Client: The target is a NIPSNAP domain-containing protein from Actinomycetes, possibly a single domain of it: MYQLRFYTLRTAEALQDYATVHWPRHIPSLRAFGVTTHGIWTDHDADTHRLVALIAYPDGADPGEVTAAYMASPEFAADMRGFDIGNIVDVEEVLLDPAALSPLS

The starting nanobody, numbered sequentially, is: QVQLVETGGGLVQAGGSLRLSCAASGSTDLIRSMGWFRQAPGKEREFVATIRFFRGRTYYADSVKGRFTISRDNGKNMVYLQMHSLKPEDTAIYYCAAAGLFGSSRPDYADYWGQGTQVTVSS

The two are predicted to dock like this:
Amino acid sequence: MYQLRFYTLRTAEALQDYATVHWPRHIPSLRAFGVTTHGIWTDHDADTHRLVALIAYPDGADPGEVTAAYMASPEFAADMRGFDIGNIVDVEEVLLDPAALSPLS
Amino acid sequence: QVQLVETGGGLVQAGGSLRLSCAASGSTDLIRSMGWFRQAPGKEREFVATIRFFRGRTYYADSVKGRFTISRDNGKNMVYLQMHSLKPEDTAIYYCAAAGLFGSSRPDYADYWGQGTQVTVSS
């Protein structure tokens, strides 16, 4: 099961920090929880302060349970070290099923 | 840890109005939305309304649209449910609820729950 995640950051600086420091740390930590990161992008409109990530959960996994386990882990704490979580002002997510012939299935 | 405390419940006649309040305390930096659910006797808990803290977007169950208004104190961790044109079928325990930063973004999702406050609509 795939998920798009949208992060809105308080400032452009927080966005840059989250995208270049903290998300690179999330990638291997998430993999240890069975989560594959397919891409991380920043919104082309810089005024949005928005980061987009595409991830995939293991087959049969509950995305909410996996996310909760990661967020409670020492890995998450280490990945977020040096980042003020208050700079994340909103998070949205959409669970996705591959369409027929989707390159990601 | 997030604690949610509801106030404002009570008995009201059909057609009347009531205002519920909810105060959040504790790790409130982790809250990205707050709202209300309700549970009538013998029924499952159902979504009523929620407000996202970012830009103040609101969502309502179809059964309450046009009658209930959710709002938030400017910059505070207080939300209100203003209820108008109350019907006997609105009788329920109303629970304040909050969704955390990393929880589901669905309007009907919640991570944290209050103790509930009774609303009874008579006649």

Consultant: Every structure and outcome here is a model's prediction, with no binding measurements behind it.

Client: What does S104G do in the binder's CDR3?

Consultant: It ranks lower. S104 hydrogen-bonds to E93 on a target strand. Glycine removes the hydroxyl and adds flexibility, either of which may explain why the variant's placement becomes uncertain.

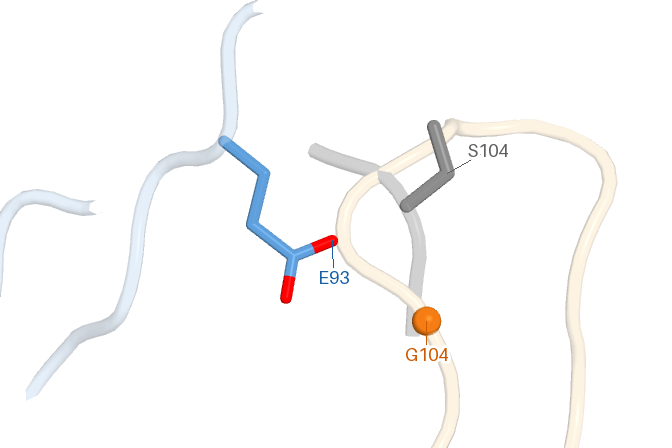
S104G beside target E93, with the old side chain gray, the new one orange and target residues blue. These views use one predicted model apiece and draw its polar contacts as dashes; the text goes by what most predictions agree on, which may be fewer bonds.

Client: What about L101W, in the same loop?

Consultant: It underperforms badly in silico. L101 rests against the target's I88 and V91, whereas the tryptophan variant finds no reliable docking position. The indole is probably too bulky for this hydrophobic spot.

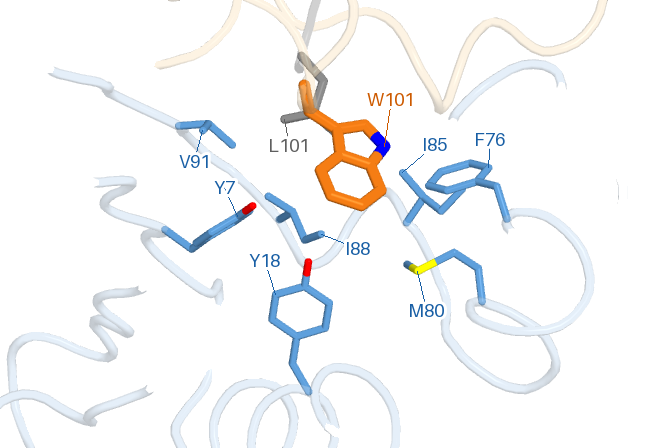
L101W among target residues including F76, I85, I88 and V91.

Client: And S104K?

Consultant: That comes out far behind in the prediction. Lysine might seem a natural partner for the target's acidic E93, but no dependable complex emerges. Serine's short reach may matter more than opposite charge.

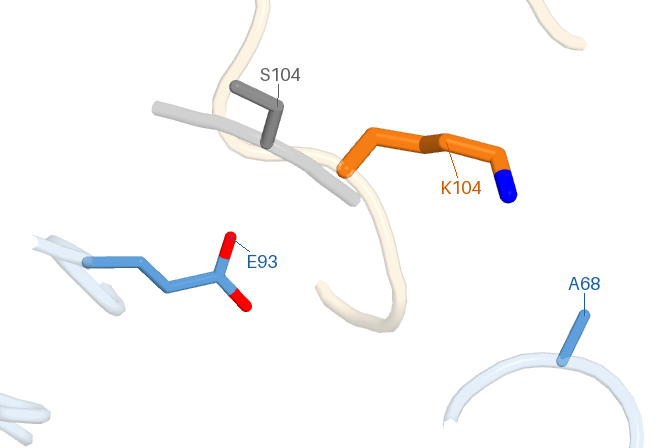
S104K with target A68 and E93.

Client: How does F54N fare in CDR2?

Consultant: It ranks far lower. F54 lies against target T8, V89 and D90, and with asparagine the binding arrangement is unresolved. A small polar amide presumably cannot replace the ring's broad surface.

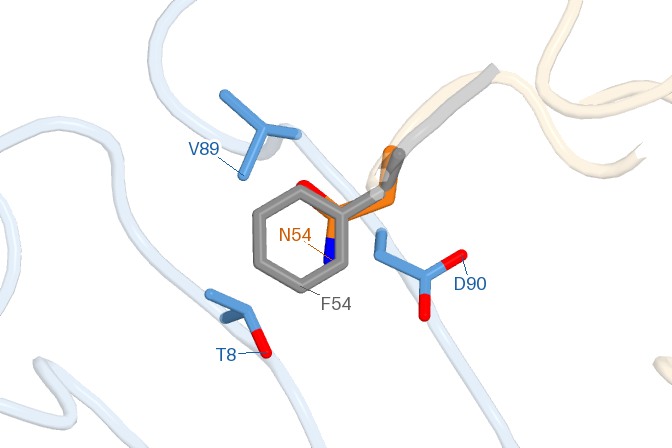
F54N, overlaid on the earlier pose, with target T8, V89 and D90.

Client: What happens with D108Q in CDR3?

Consultant: It outperforms the starting design in silico and becomes the baseline. Neither side chain touches the target consistently, so the effect looks indirect, perhaps through removing a negative charge.

The pose shifts. In CDR1, binder L30 reaches target F76, while binder R32 meets target V91 and hydrogen-bonds to the target's I85 backbone. Binder F54, L101 and F102 lose touch with target T8, V91 and I85, respectively.

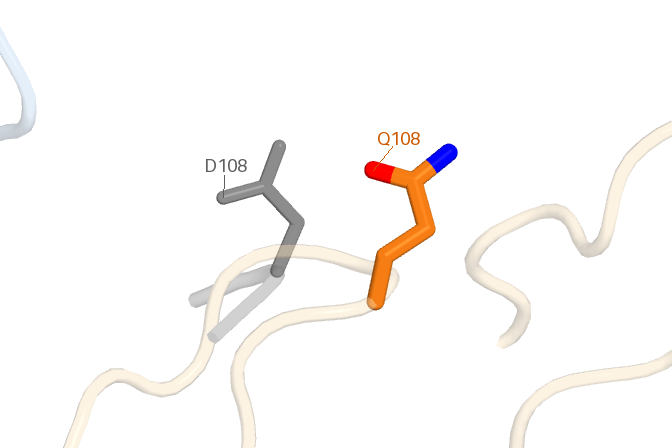
D108Q, with the old binder overlaid on the new pose and no target residue close enough to draw.

Client: What about Y109F in CDR3?

Consultant: This variant ranks lower. Either ring sits against target M1, P63 and L95, while binder S104 switches its hydrogen bond from target Q3 to E93. These contacts do not clearly explain the drop.

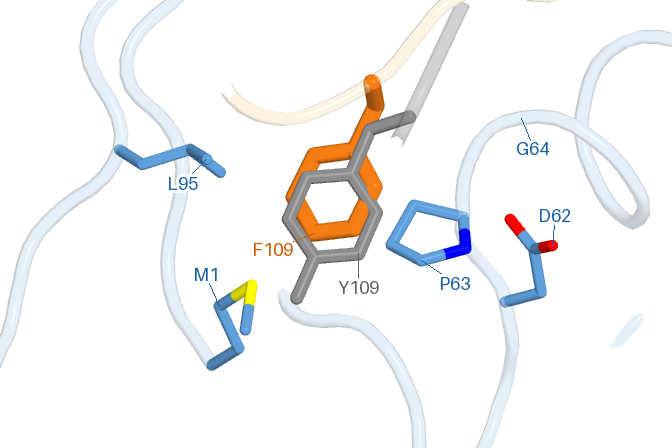
Y109F with target M1, D62, P63, G64 and L95.

Client: And R52F in CDR2?

Consultant: It falls far behind in the prediction. R52 forms salt bridges with target D90 and E92, but phenylalanine makes no lasting contact. Binder R32 and S104 also lose hydrogen bonds to the target's I88 backbone and Q3. This acidic patch apparently wants a positive partner.

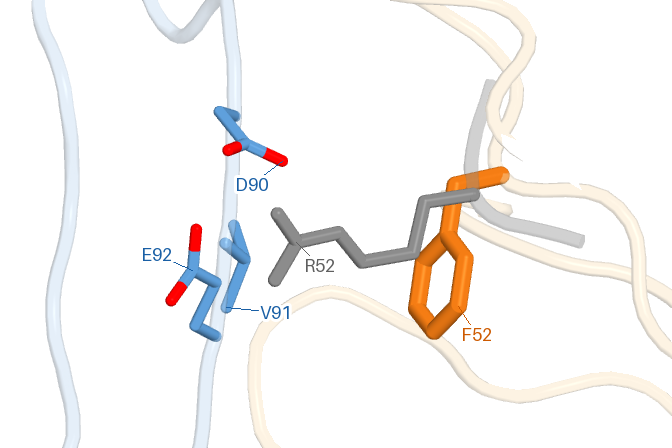
R52F with target D90, V91 and E92.

Client: What does S104Y give?

Consultant: A much lower ranking. In the baseline, S104 hydrogen-bonds to target Q3 and nestles against E93; tyrosine leaves the docking in doubt. Alongside glycine and lysine, this suggests the position needs a side chain both small and polar.

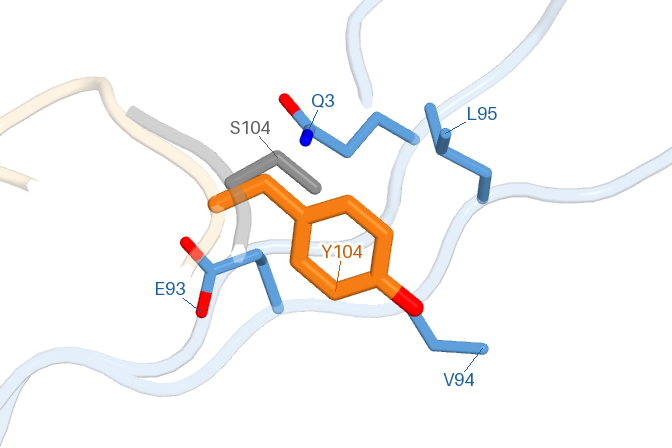
S104Y with target Q3, E93, V94 and L95.

Client: How about L101I+D111N, both in CDR3?

Consultant: The pair comes out ahead and is the new baseline. I101 keeps leucine's backbone hydrogen bonds to target R5 and Y7 and its contacts with F76 and I88, adding I85. N111 still hydrogen-bonds to target T67 and touches A68 and M71, and now bonds to the G64 backbone too.

Binder D29 and L30 also reach target I85, and the binder's F102 backbone bonds to target T67, although binder R32 and S104 let go of target V91 and Q3. A snugger fit is plausible, but neither substitution can be credited alone.

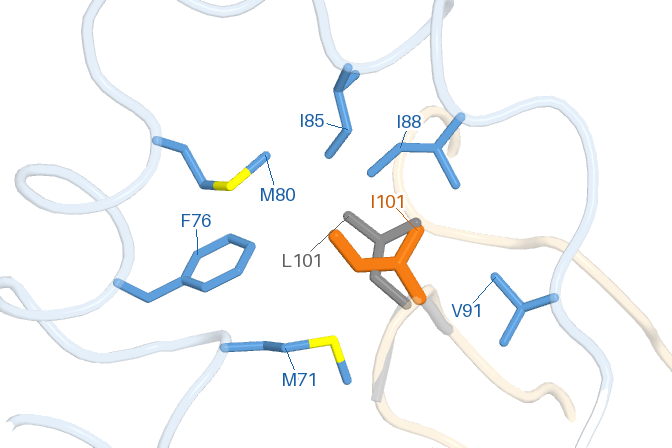
L101I with target residues including F76, I85, I88 and V91.

Client: What does D29S do in CDR1?

Consultant: It ranks about level, so the baseline stays. D29 leans on target I85, which serine only grazes. That contact seems to contribute little.

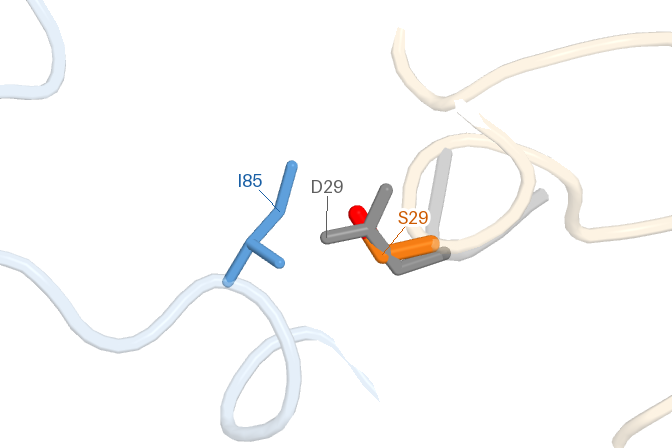
D29S beside target I85.

Client: And F54Y?

Consultant: The prediction is essentially unchanged, and F54 is kept. Both rings cover target V89 and D90. Given the asparagine result, the ring seems to be what counts, with a hydroxyl tolerated.

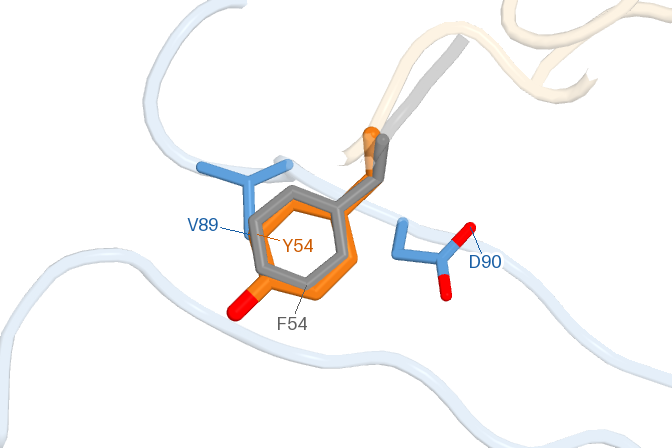
F54Y with target V89 and D90.

Client: What about F102Y in CDR3?

Consultant: It underperforms in silico. F102 fills a largely hydrophobic pocket of target W23, H26, L30, T67, Y70, M71 and F76, with backbone hydrogen bonds to R5 and T67. Tyrosine lies instead against target M71, F76, I85 and V91, suggesting that the pocket cannot accommodate its hydroxyl.

The pose shifts, loosening CDR1's contacts with target F76 and I85. Binder R32 finds new backbone partners in target G86 and V89, but approaches the target's similarly charged R10.

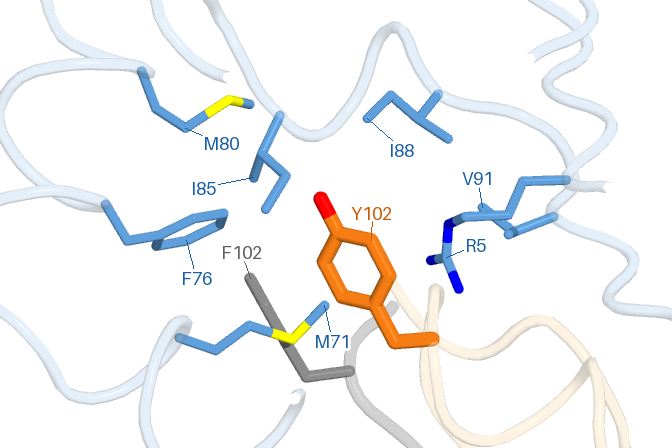
F102Y, with the old binder overlaid on the new pose, near target M71, F76, I85 and V91.

Client: How does F102I compare?

Consultant: It ranks far below the baseline. Isoleucine retains target H26, T67, Y70 and M71, but loses W23, L30, F76 and the backbone hydrogen bonds. A shorter, branched side chain probably underfills the pocket.

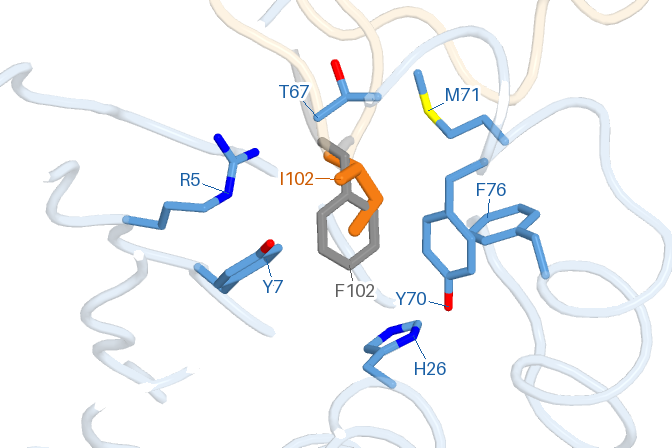
F102I with target residues including H26, T67, Y70, M71 and F76.

Client: And I101L+F102L?

Consultant: Together they come out behind. The backbone hydrogen bonds survive, but L101 loses target F76, and L102 loses target H26 and L30. The binder's own L30 also leaves target I85. Looser hydrophobic packing is a likely cause, though the substitutions' shares cannot be separated.

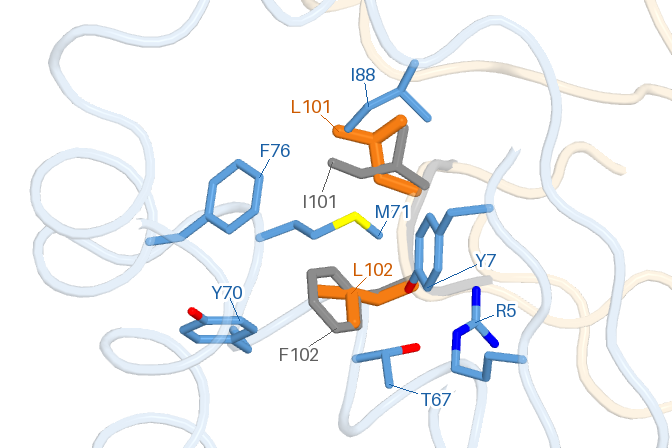
I101L+F102L with target residues including R5, Y7, M71, F76 and I88.

Client: What happens with R32L in CDR1?

Consultant: It ranks lower. Arginine hydrogen-bonds to the backbone of target I85 and I88, whereas leucine merely rests against I88, D90 and V91. Binder R57 gains salt bridges to target D90 and E92, but binder I101 loses target I85. The new contacts apparently cannot make up for those lost.

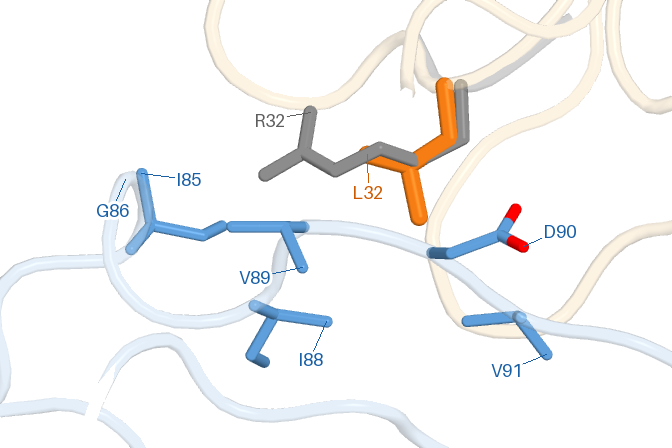
R32L with target residues including I85, I88, D90 and V91.

Client: What about G100N in CDR3?

Consultant: It underperforms by a wide margin. G100 only brushes target R5 and M71, yet with asparagine the model cannot place the binder convincingly. The loop may need glycine's small size or backbone freedom.

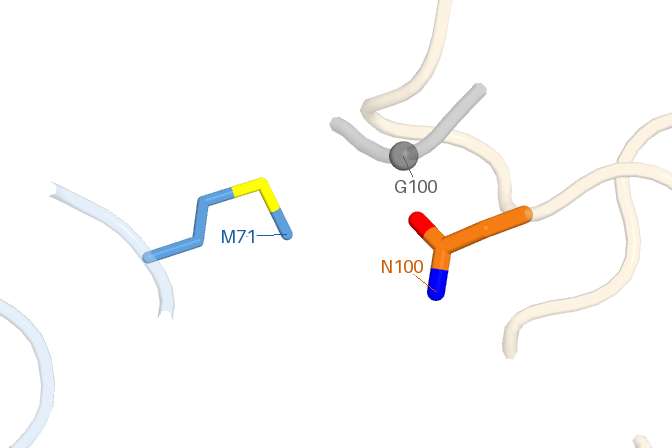
G100N beside target M71.

Client: And S105P+N111Y, both in CDR3?

Consultant: This variant comes out far behind, with no trustworthy binding arrangement. The S105 backbone hydrogen-bonds to target E93, and proline lacks an amide hydrogen to donate. Tyrosine replaces the compact N111 amide that bonds to target G64 and T67. Either change could be responsible.

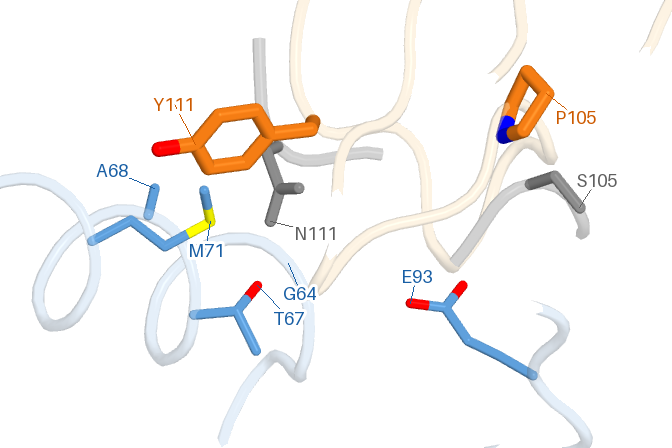
S105P+N111Y with target G64, T67, A68, M71 and E93.

Client: What does Y109F do on the present baseline?

Consultant: Here it ranks far higher and is kept. Phenylalanine retains target M1, P63 and L95 and adds Q3 and Y57. Binder R106 gains a salt bridge to target E93 and binder L30 reaches target M71, while the binder's F102 backbone loses its bond to target R5.

Without the hydroxyl, the ring may settle in more closely. The same substitution ranked lower before L101I+D111N, so its value appears to depend on the surrounding loop.

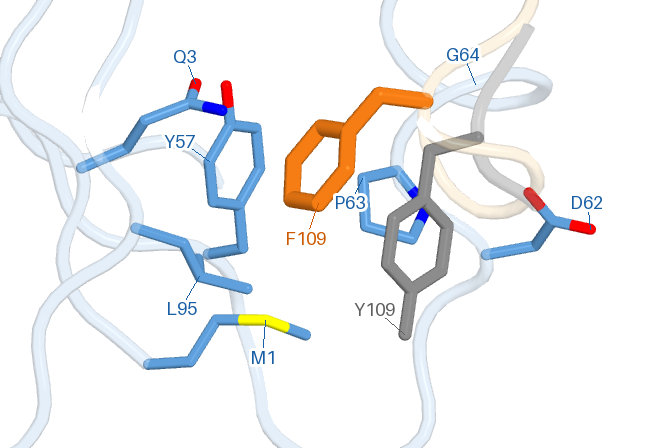
Y109F with target residues including M1, Q3, Y57, P63 and L95.

Client: Which design is best overall?

Consultant: The one carrying L101I+D108Q+Y109F+D111N, which far outperforms the start in silico: QVQLVETGGGLVQAGGSLRLSCAASGSTDLIRSMGWFRQAPGKEREFVATIRFFRGRTYYADSVKGRFTISRDNGKNMVYLQMHSLKPEDTAIYYCAAAGIFGSSRPQFANYWGQGTQVTVSS

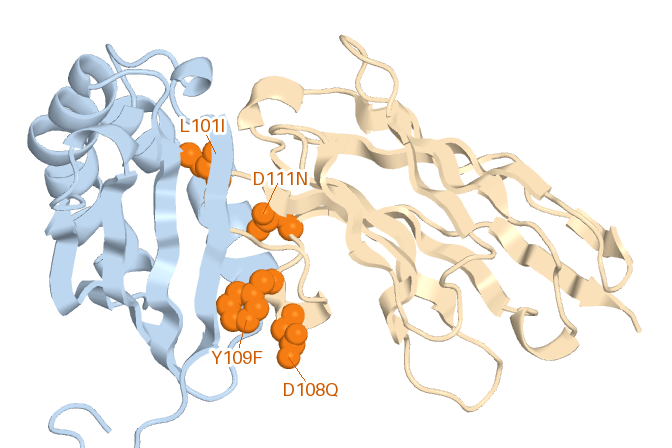
The whole final complex, target pale blue and binder pale orange, with side chains that differ from the start as orange spheres.

Client: So what does this target want from a binder?

Consultant: The predictions favor a closely fitted hydrophobic CDR3: F102 in the pocket around target W23, Y70 and M71, I101 against target F76 and I88, and, in this loop context, F109 against target M1, Y57, P63 and L95. In CDR2, an aromatic ring at 54 covers target V89 and D90.

Around these, they favor binder R52 for target D90 and E92, R32 for the target's I85 and I88 backbone, and a small polar S104 beside target E93. The best design also has neutral amides at 108 and 111, the latter bonding to target G64 and T67.

Binder position 29 tolerates serine. The predictions argue against tryptophan at 101, tyrosine or smaller aliphatic residues at 102, asparagine at 54 or 100, glycine or large side chains at 104, S105P+N111Y together, and hydrophobic replacements for R32 or R52.